# Side-chain substitutions in a minibinder against RNA polymerase subunit omega

The target was the omega subunit of bacterial DNA-directed RNA polymerase.

Target sequence: MARVTVEDCLEHVDNRFELVMLSTKRARQLATGGKEPKLAWENDKPTVMALREIAAGLMDYAVIAEAEIVEDEPLFAAFEDESNEAV

Starting binder sequence: SLAMRFLARRAIRALIEFAQDFLADPNPSTDEVFLFLDLAKIFIEEGALPKEFERLYRKVKKLLRKAEAGNMDRKKIRKNINKMIKIMRQNA

Predicted starting complex, target first:
């Protein structure tokens, strides 16, 4: 079983502590935030998937910030297809 | 550096929240525990947490290897991760 490593991810983050913060935030989005991963699941848990995304260079702060905006109003998520505001 | 120390404390708080989320289930996933350990190792390698944290890390890692072999001791895994969280809070 191939396991993604912290070393695989370090080329894509400014420092190791940012890796922790990015991966845990992304994992929460994948686990409970209803977000789709950018890679196919390979018997991974959300945090492992988050690390895989970072190691592949697919994760950046803009992707995470976009997902946070969707999380702001979970009560109306099912009826928010017209909630896209320009400003 | 001072900036790195503040960043380490923010990262510790993020890892605490991650651990608390999966420990809310009395039967934590072994995959989540392995990932918690992989992330926790960062703090050990950076020297950001005391030697007691590394000892607990090694103990939980050993328990997880037994769990993969079918000998899961959920109570010990949970107990030792809670001890790790307490240390993380003391250093956050």
């Amino acid at each position: 079983m191939a396991r993604v490593t912290v070393e695989d991810c370090l080329e894509h983050v400014d420092n190791r502590f940012e890796l922790v913060m990015l991966s845990t935030k992304r994992a929460r989005q994948l686990a409970t935030g209803g977000k789709e991963p950018k890679l196919a699941w390979e018997n991974d848990k959300p945090t492992v998937m988050a690390l895989r995304e970072i190691a592949a260079g697919l994760m950046d702060y803009a992707v995470i910030a976009e997902a946070e905006i969707v999380e702001d109003e979970p009560l109306f998520a099912a009826f928010e297809d017209e909630s896209n505001e320009a400003v | 550096s001072l900036a790195m120390r503040f960043l380490a404390r923010r990262a510790i708080r993020a890892l605490i929240e991650f651990a608390q989320d999966f420990l809310a289930d009395p039967n934590p996933s072994t995959d989540e525990v392995f990932l918690f350990l992989d992330l926790a190792k960062i703090f050990i390698e950076e020297g950001a947490l005391p030697k007691e944290f590394e000892r607990l890390y090694r103990k939980v890692k050993k328990l997880l290897r037994k769990a993969e072999a079918g000998n899961m001791d959920r109570k010990k895994i949970r107990k030792n991760i809670n001890k790790m969280i307490k240390i993380m809070r003391q250093n956050a």

All structures and binding effects described here were predicted by computation, and none was measured.

## 1. F to R at position 34 and D to E at position 38

In predicted binding, this pair of substitutions far outperformed the starting design, and the variant became the current lead. Both lay in the binder's second helix. Arginine kept the phenylalanine's contact with target R3, despite their like charges, and added a hydrogen bond to the backbone of target V4. Where aspartate had only grazed target V6, glutamate lay against T5 and V6 and hydrogen-bonded to the V6 backbone. Better reach to this stretch of main chain may have helped, although the two contributions were not separated.

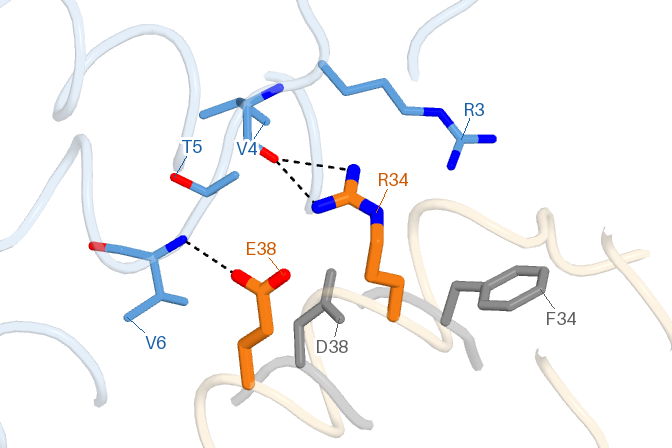
F to R at position 34 and D to E at position 38, with old side chains gray, new ones orange, and target R3, V4, T5 and V6 blue. Each close-up shows one of several predicted models, with close polar atoms joined by dashes; the text follows the consensus of the predictions, so the two can differ.

## 2. L to P at position 39

The proline variant was predicted to be a far worse binder than the current lead and was set aside. Leucine had rested against target V6, L19 and V20, whereas the variant could not be placed reliably on the target. Proline lacks the amide hydrogen needed for helical hydrogen bonding and probably disrupted the second helix.

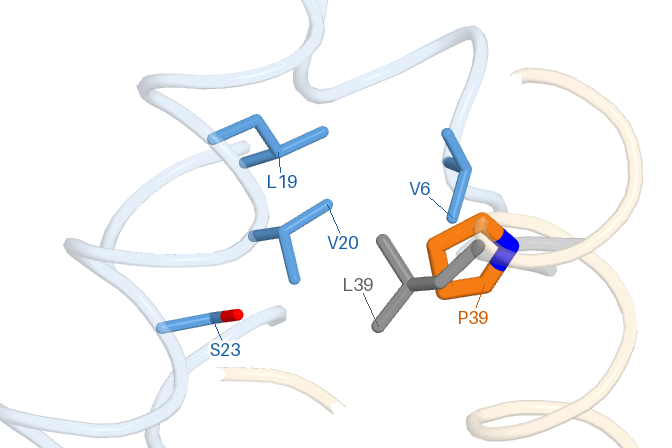
L to P at position 39, overlaid on the earlier pose beside target V6, L19, V20 and S23.

## 3. L to F at position 39

The computed effect of phenylalanine on binding was detrimental, so leucine stayed. The ring kept the contacts with target V6, L19 and V20 and also reached L51. However, binder F18 lost target L51, binder D21 no longer packed against target R28, and binder N27 lost its backbone hydrogen bond to target K45. The extra bulk may have displaced other parts of the interface.

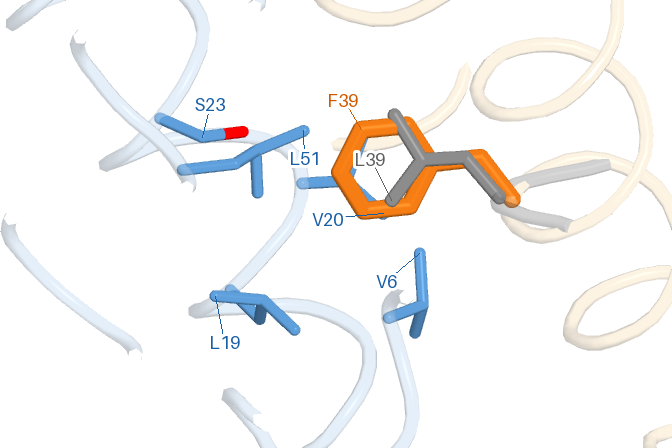
L to F at position 39, superimposed near target V6, L19, V20, S23 and L51.

## 4. D to I at position 21

Carrying isoleucine here, the binder outperformed the current lead in modelled binding and took its place. Aspartate, in the first helix, had touched target R28 and formed a salt bridge with it. Isoleucine gave up the charge pair but nestled against target A27, R28 and T47. Broader nonpolar contact was apparently worth more than the salt bridge.

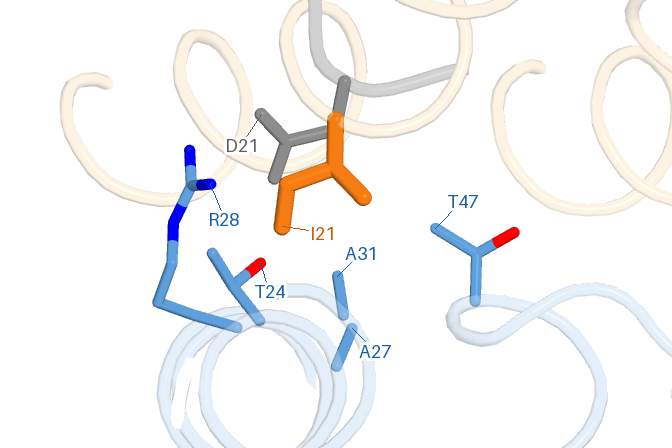
D to I at position 21, with target T24, A27, R28, A31 and T47.

## 5. L to Q at position 35

With glutamine present, the binder's hold on the target was expected to loosen, and leucine was retained. From the second helix, leucine had spanned target V4, T5, V48 and L51, while glutamine touched only V48 and L51. The hydrogen bonds from binder E32 to target T47 and from binder R34 to target V4 also disappeared. A polar amide probably suited this largely hydrophobic patch poorly.

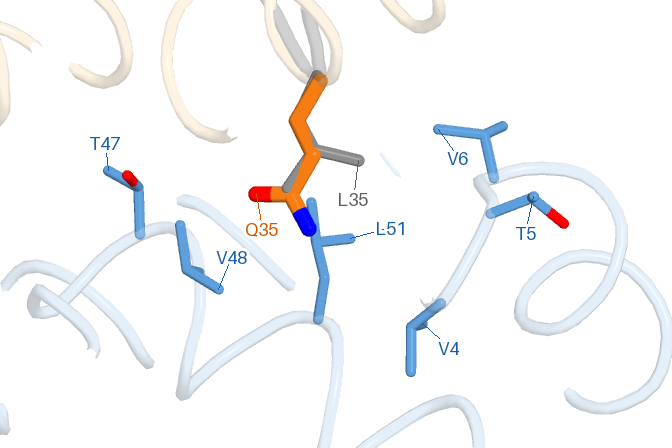
L to Q at position 35, with target V4, T5, V6, T47, V48 and L51.

## 6. E to Y at position 45

Tyrosine left the binder on par with the current lead in the predictions and was not adopted. Glutamate, late in the second helix, had formed a salt bridge with target R16, which tyrosine merely brushed. That bridge seemed dispensable, perhaps because binder E46 also paired with the same arginine.

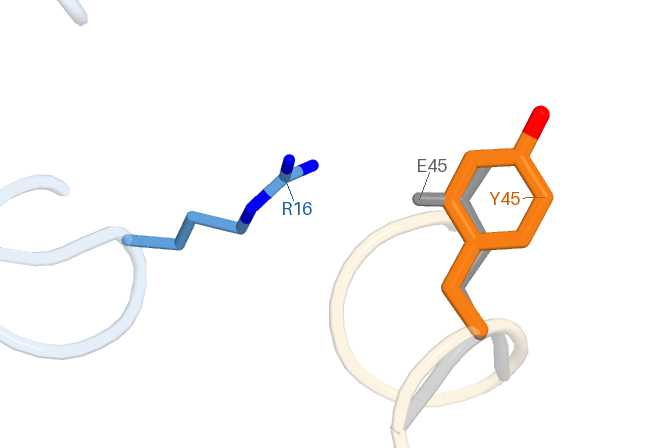
E to Y at position 45, beside target R16.

## 7. R to K at position 10

Set against the current lead, the lysine variant matched it in predicted binding, and arginine stayed. Both side chains leaned from the first helix onto target M21, a contact that either aliphatic stem could presumably supply.

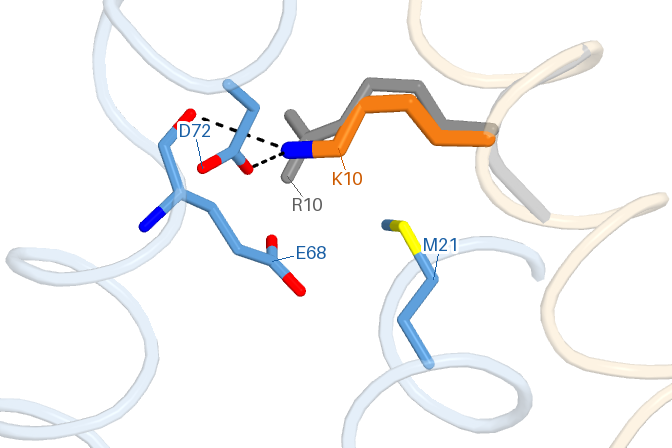
R to K at position 10, superimposed near the target's M21, E68 and D72.

## 8. A to T at position 14 and E to F at position 32

This variant was computed to be a far worse binder than the current lead and was dropped. In the first helix, threonine kept alanine's contacts with target V20, M21 and T24, but the backbone hydrogen bond to T24 was lost. In the second, phenylalanine simply rested on target T47, forfeiting glutamate's hydrogen bond to it as well as the packing and salt bridge with target K45. Crowding at position 14, lost polar contacts at position 32, or both could have been responsible.

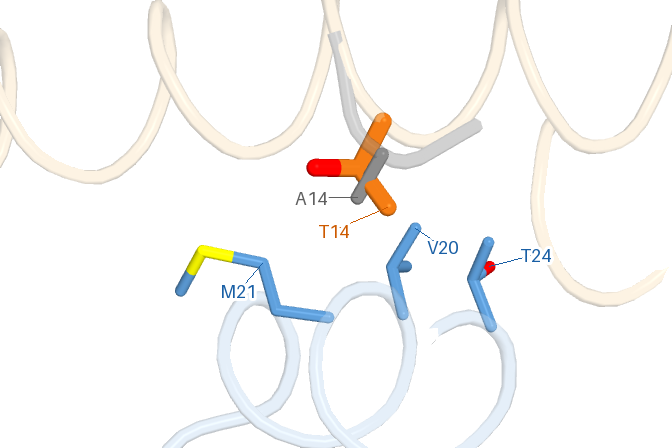
A to T at position 14, with target V20, M21 and T24.

## 9. M to V at position 4 and T to Q at position 30

The modelled effect of these substitutions on binding was neutral, and neither was kept. Methionine, early in the first helix, had lain against target F17, which the shorter valine scarcely reached. Position 30 made no lasting target contact in either form. Other binder residues around target F17 may have made the methionine redundant.

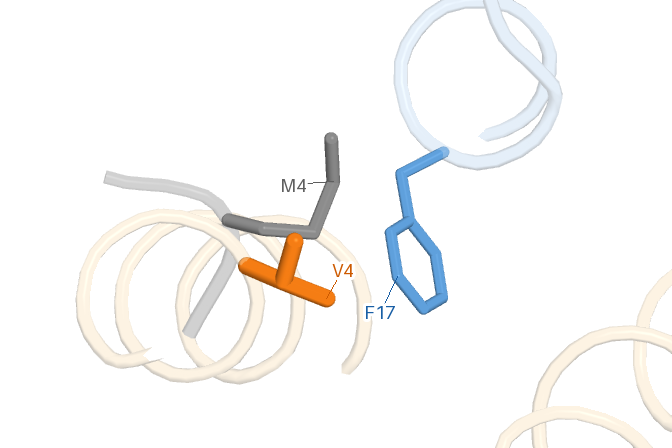
M to V at position 4, beside target F17.

## 10. E to D at position 32 and Q to E at position 90

The binder carrying this pair equalled the current lead in predicted binding and did not replace it. Aspartate preserved the packing against target K45 and the hydrogen bond to target T47 but lost the salt bridge, which therefore appeared to contribute little. Position 90, in the fourth helix, had no steady contact with the target before or after.

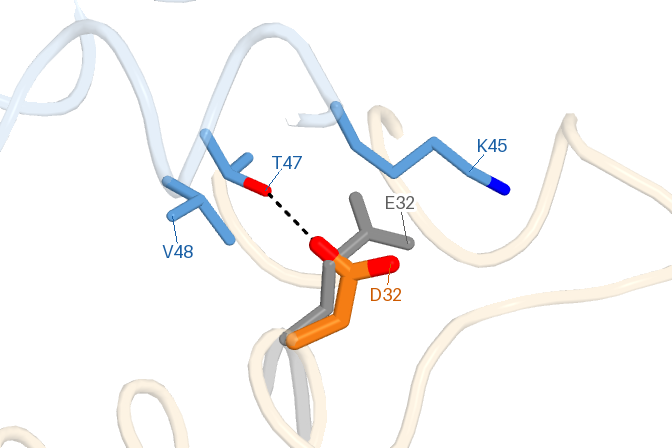
E to D at position 32, with target K45, T47 and V48.

## 11. E to D at position 68

With aspartate here, the binder's grip was expected to stay about the same, and the lead was unchanged. Shortening this third-helix side chain removed its salt bridge to target R3 and left no stable contact, suggesting that the pairing was peripheral.

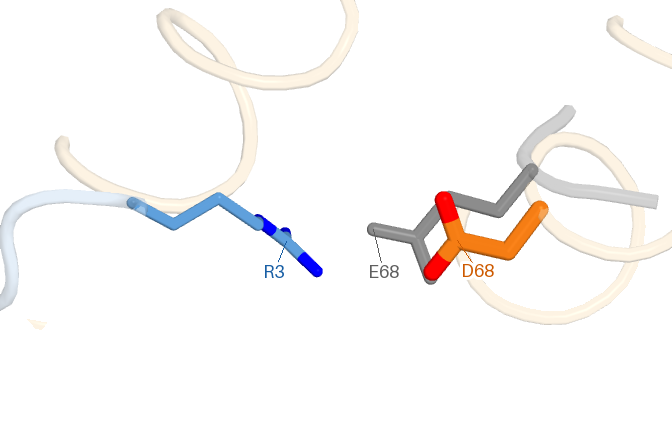
E to D at position 68, beside target R3.

## 12. L to M at position 7 and R to E at position 10

These first-helix substitutions gave a binder predicted to be level with the current lead, and were not carried forward. Methionine retained leucine's contacts with target F17 and M21 but not E18. Glutamate only skimmed target M21, where arginine had packed. This part of the helix seemed to tolerate lighter contact and even a charge reversal.

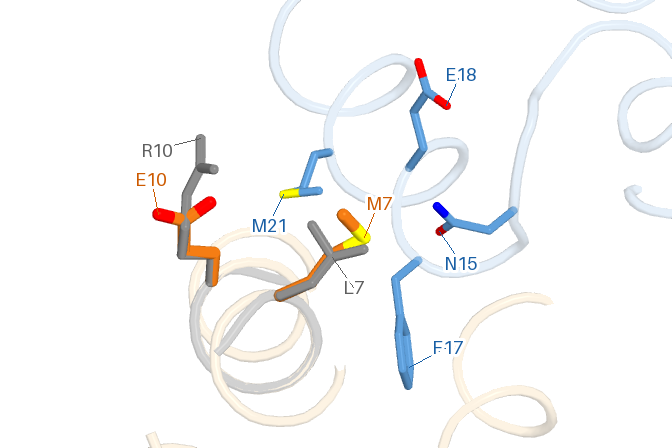
L to M at position 7 and R to E at position 10, with target N15, F17, E18 and M21.

## 13. N to E at position 27 and E to Q at position 32

In computed binding, this pair matched the current lead, which was retained. Loop position 27 kept its hydrogen bond to target K45, as might be expected of a bond made through the backbone. Glutamine at position 32 still touched target K45 and hydrogen-bonded to target T47, again suggesting that the lost salt bridge was optional.

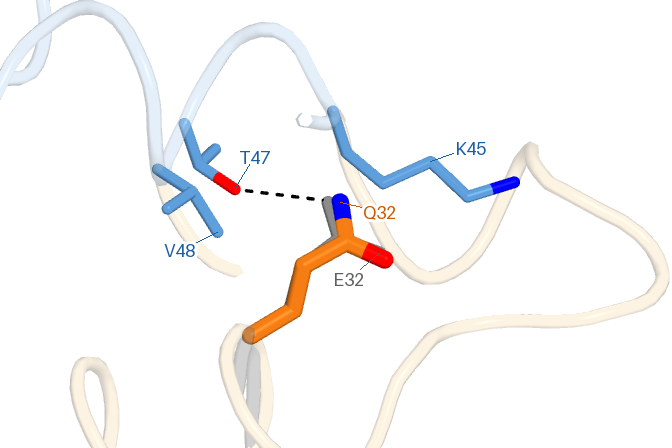
E to Q at position 32, with target K45, T47 and V48.

## 14. E to D at position 32 and R to Y at position 34

This variant was predicted to bind worse than the current lead and was discarded. Aspartate again lost only the salt bridge to target K45. Tyrosine stayed against target R3 but lacked arginine's hydrogen bond to the V4 backbone, and neighboring binder L35 lost target T5. Because aspartate had been tolerated in variant 10, tyrosine was the likelier cause, though it was not tested alone.

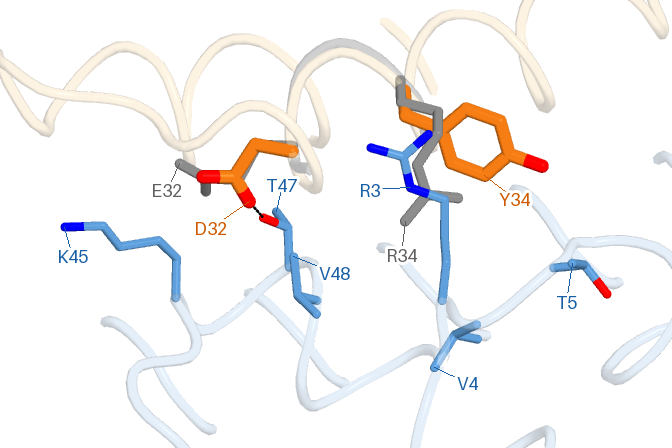
E to D at position 32 and R to Y at position 34, with target R3, V4, T5, K45, T47 and V48.

## 15. R to Q at position 34

The predicted effect of glutamine on binding was neutral, and arginine remained. Glutamine kept the contact with target R3, while both the like-charge pairing and the hydrogen bond to target V4 vanished. Loss of that bond alone therefore seemed insufficient to explain variant 14, where a rigid ring may have fitted less well than a flexible polar chain.

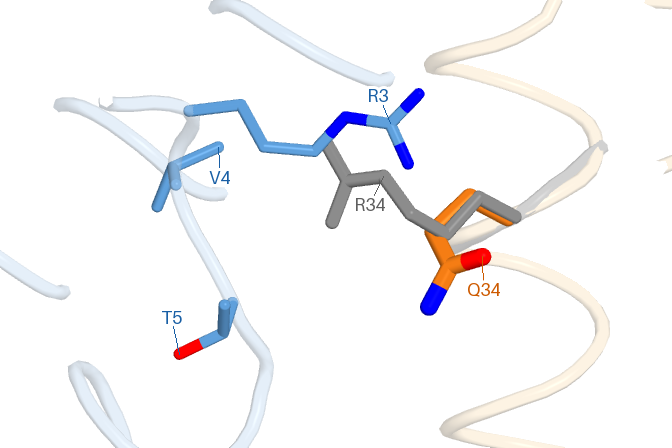
R to Q at position 34, with target R3, V4 and T5.

## 16. A to I at position 8

Bearing isoleucine at this first-helix site, the binder matched the current lead in modelled binding, and alanine was kept. Both residues touched target F17, and the larger one found no new partner.

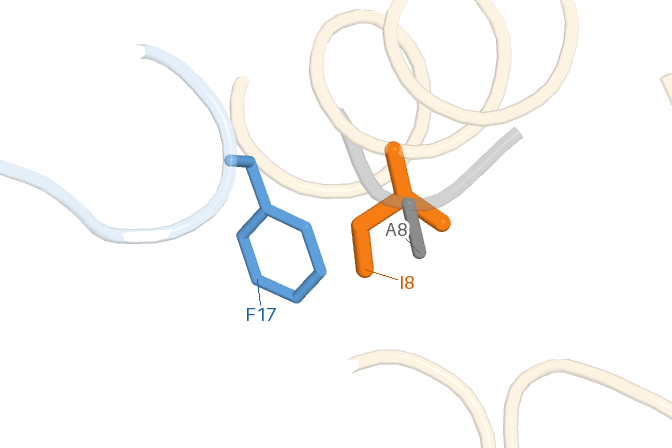
A to I at position 8, beside target F17.

## 17. F to P at position 18

With proline present, the binder's hold was predicted to loosen greatly, so phenylalanine stayed. Its ring had covered target T24, T47 and L51, whereas proline reached only T24. Contacts also shifted at binder L7, A11 and A14, consistent with distortion of the first helix adding to the loss of hydrophobic surface.

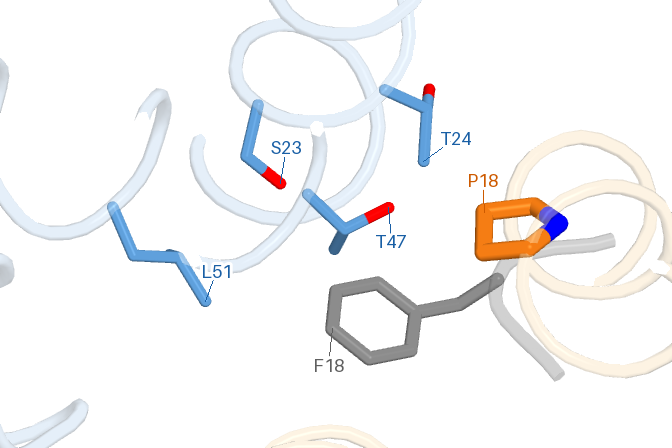
F to P at position 18, with target S23, T24, T47 and L51.

## 18. I to A at position 21 and E to R at position 38

Together these substitutions gave a binder expected to be far poorer than the current lead, and neither was adopted. Alanine lost isoleucine's contacts with target A27, R28 and T47. Arginine still touched target V6 but lacked glutamate's hydrogen bond to its backbone and the contact with T5, and binder R34 disengaged from target R3 and V4. Lost packing and added positive charge near target R3 were both plausible causes and could not be told apart.

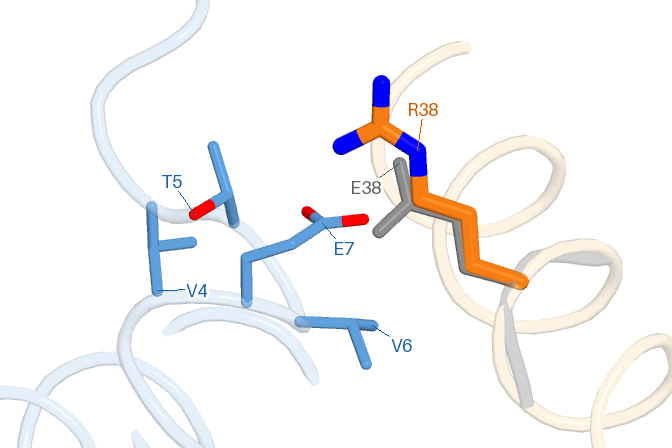
E to R at position 38, superimposed near target V4, T5, V6 and E7.

## The final design and what the target favored

Variant 4 was the best design overall and was predicted to bind far better than the start. It carried D to I at position 21, F to R at position 34 and D to E at position 38.

Final binder sequence: SLAMRFLARRAIRALIEFAQIFLADPNPSTDEVRLFLELAKIFIEEGALPKEFERLYRKVKKLLRKAEAGNMDRKKIRKNINKMIKIMRQNA

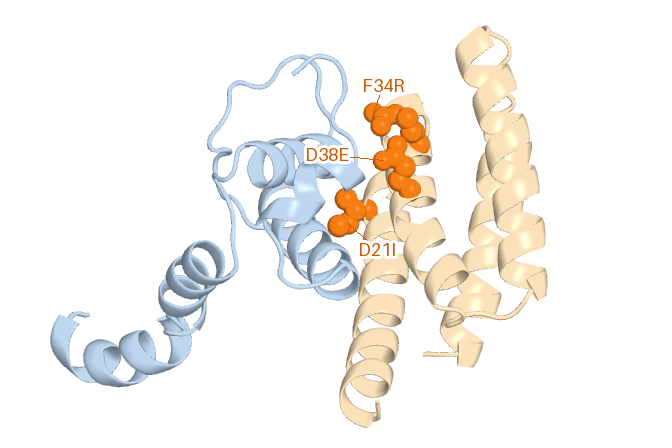
The final complex, with the target pale blue, the binder pale orange, and side chains that differ from the start shown as orange spheres.

The predictions favored a well-fitted hydrophobic face on the binder's first two helices: phenylalanine at position 18 against target T24, T47 and L51, isoleucine at 21 against target A27, R28 and T47, and leucines at 35 and 39 among the target's valines and leucines. Beside this face, they favored glutamate at position 38, reaching the target V6 backbone, together with a flexible polar residue, arginine or glutamine, at 34. Alanine at position 14 and a hydrogen-bonding partner for target T47 at 32 were also preferred, although that evidence came from paired substitutions.

Binder positions 4, 7, 8 and 10 tolerated the changes tried, and the salt bridges from positions 32, 45 and 68 each appeared dispensable. The predictions disfavored proline within either interface helix, a polar amide at position 35 and aromatic bulk at 39. Less certainly, they also argued against an aromatic ring at position 34, a small or acidic residue at 21 and a positive charge at 38.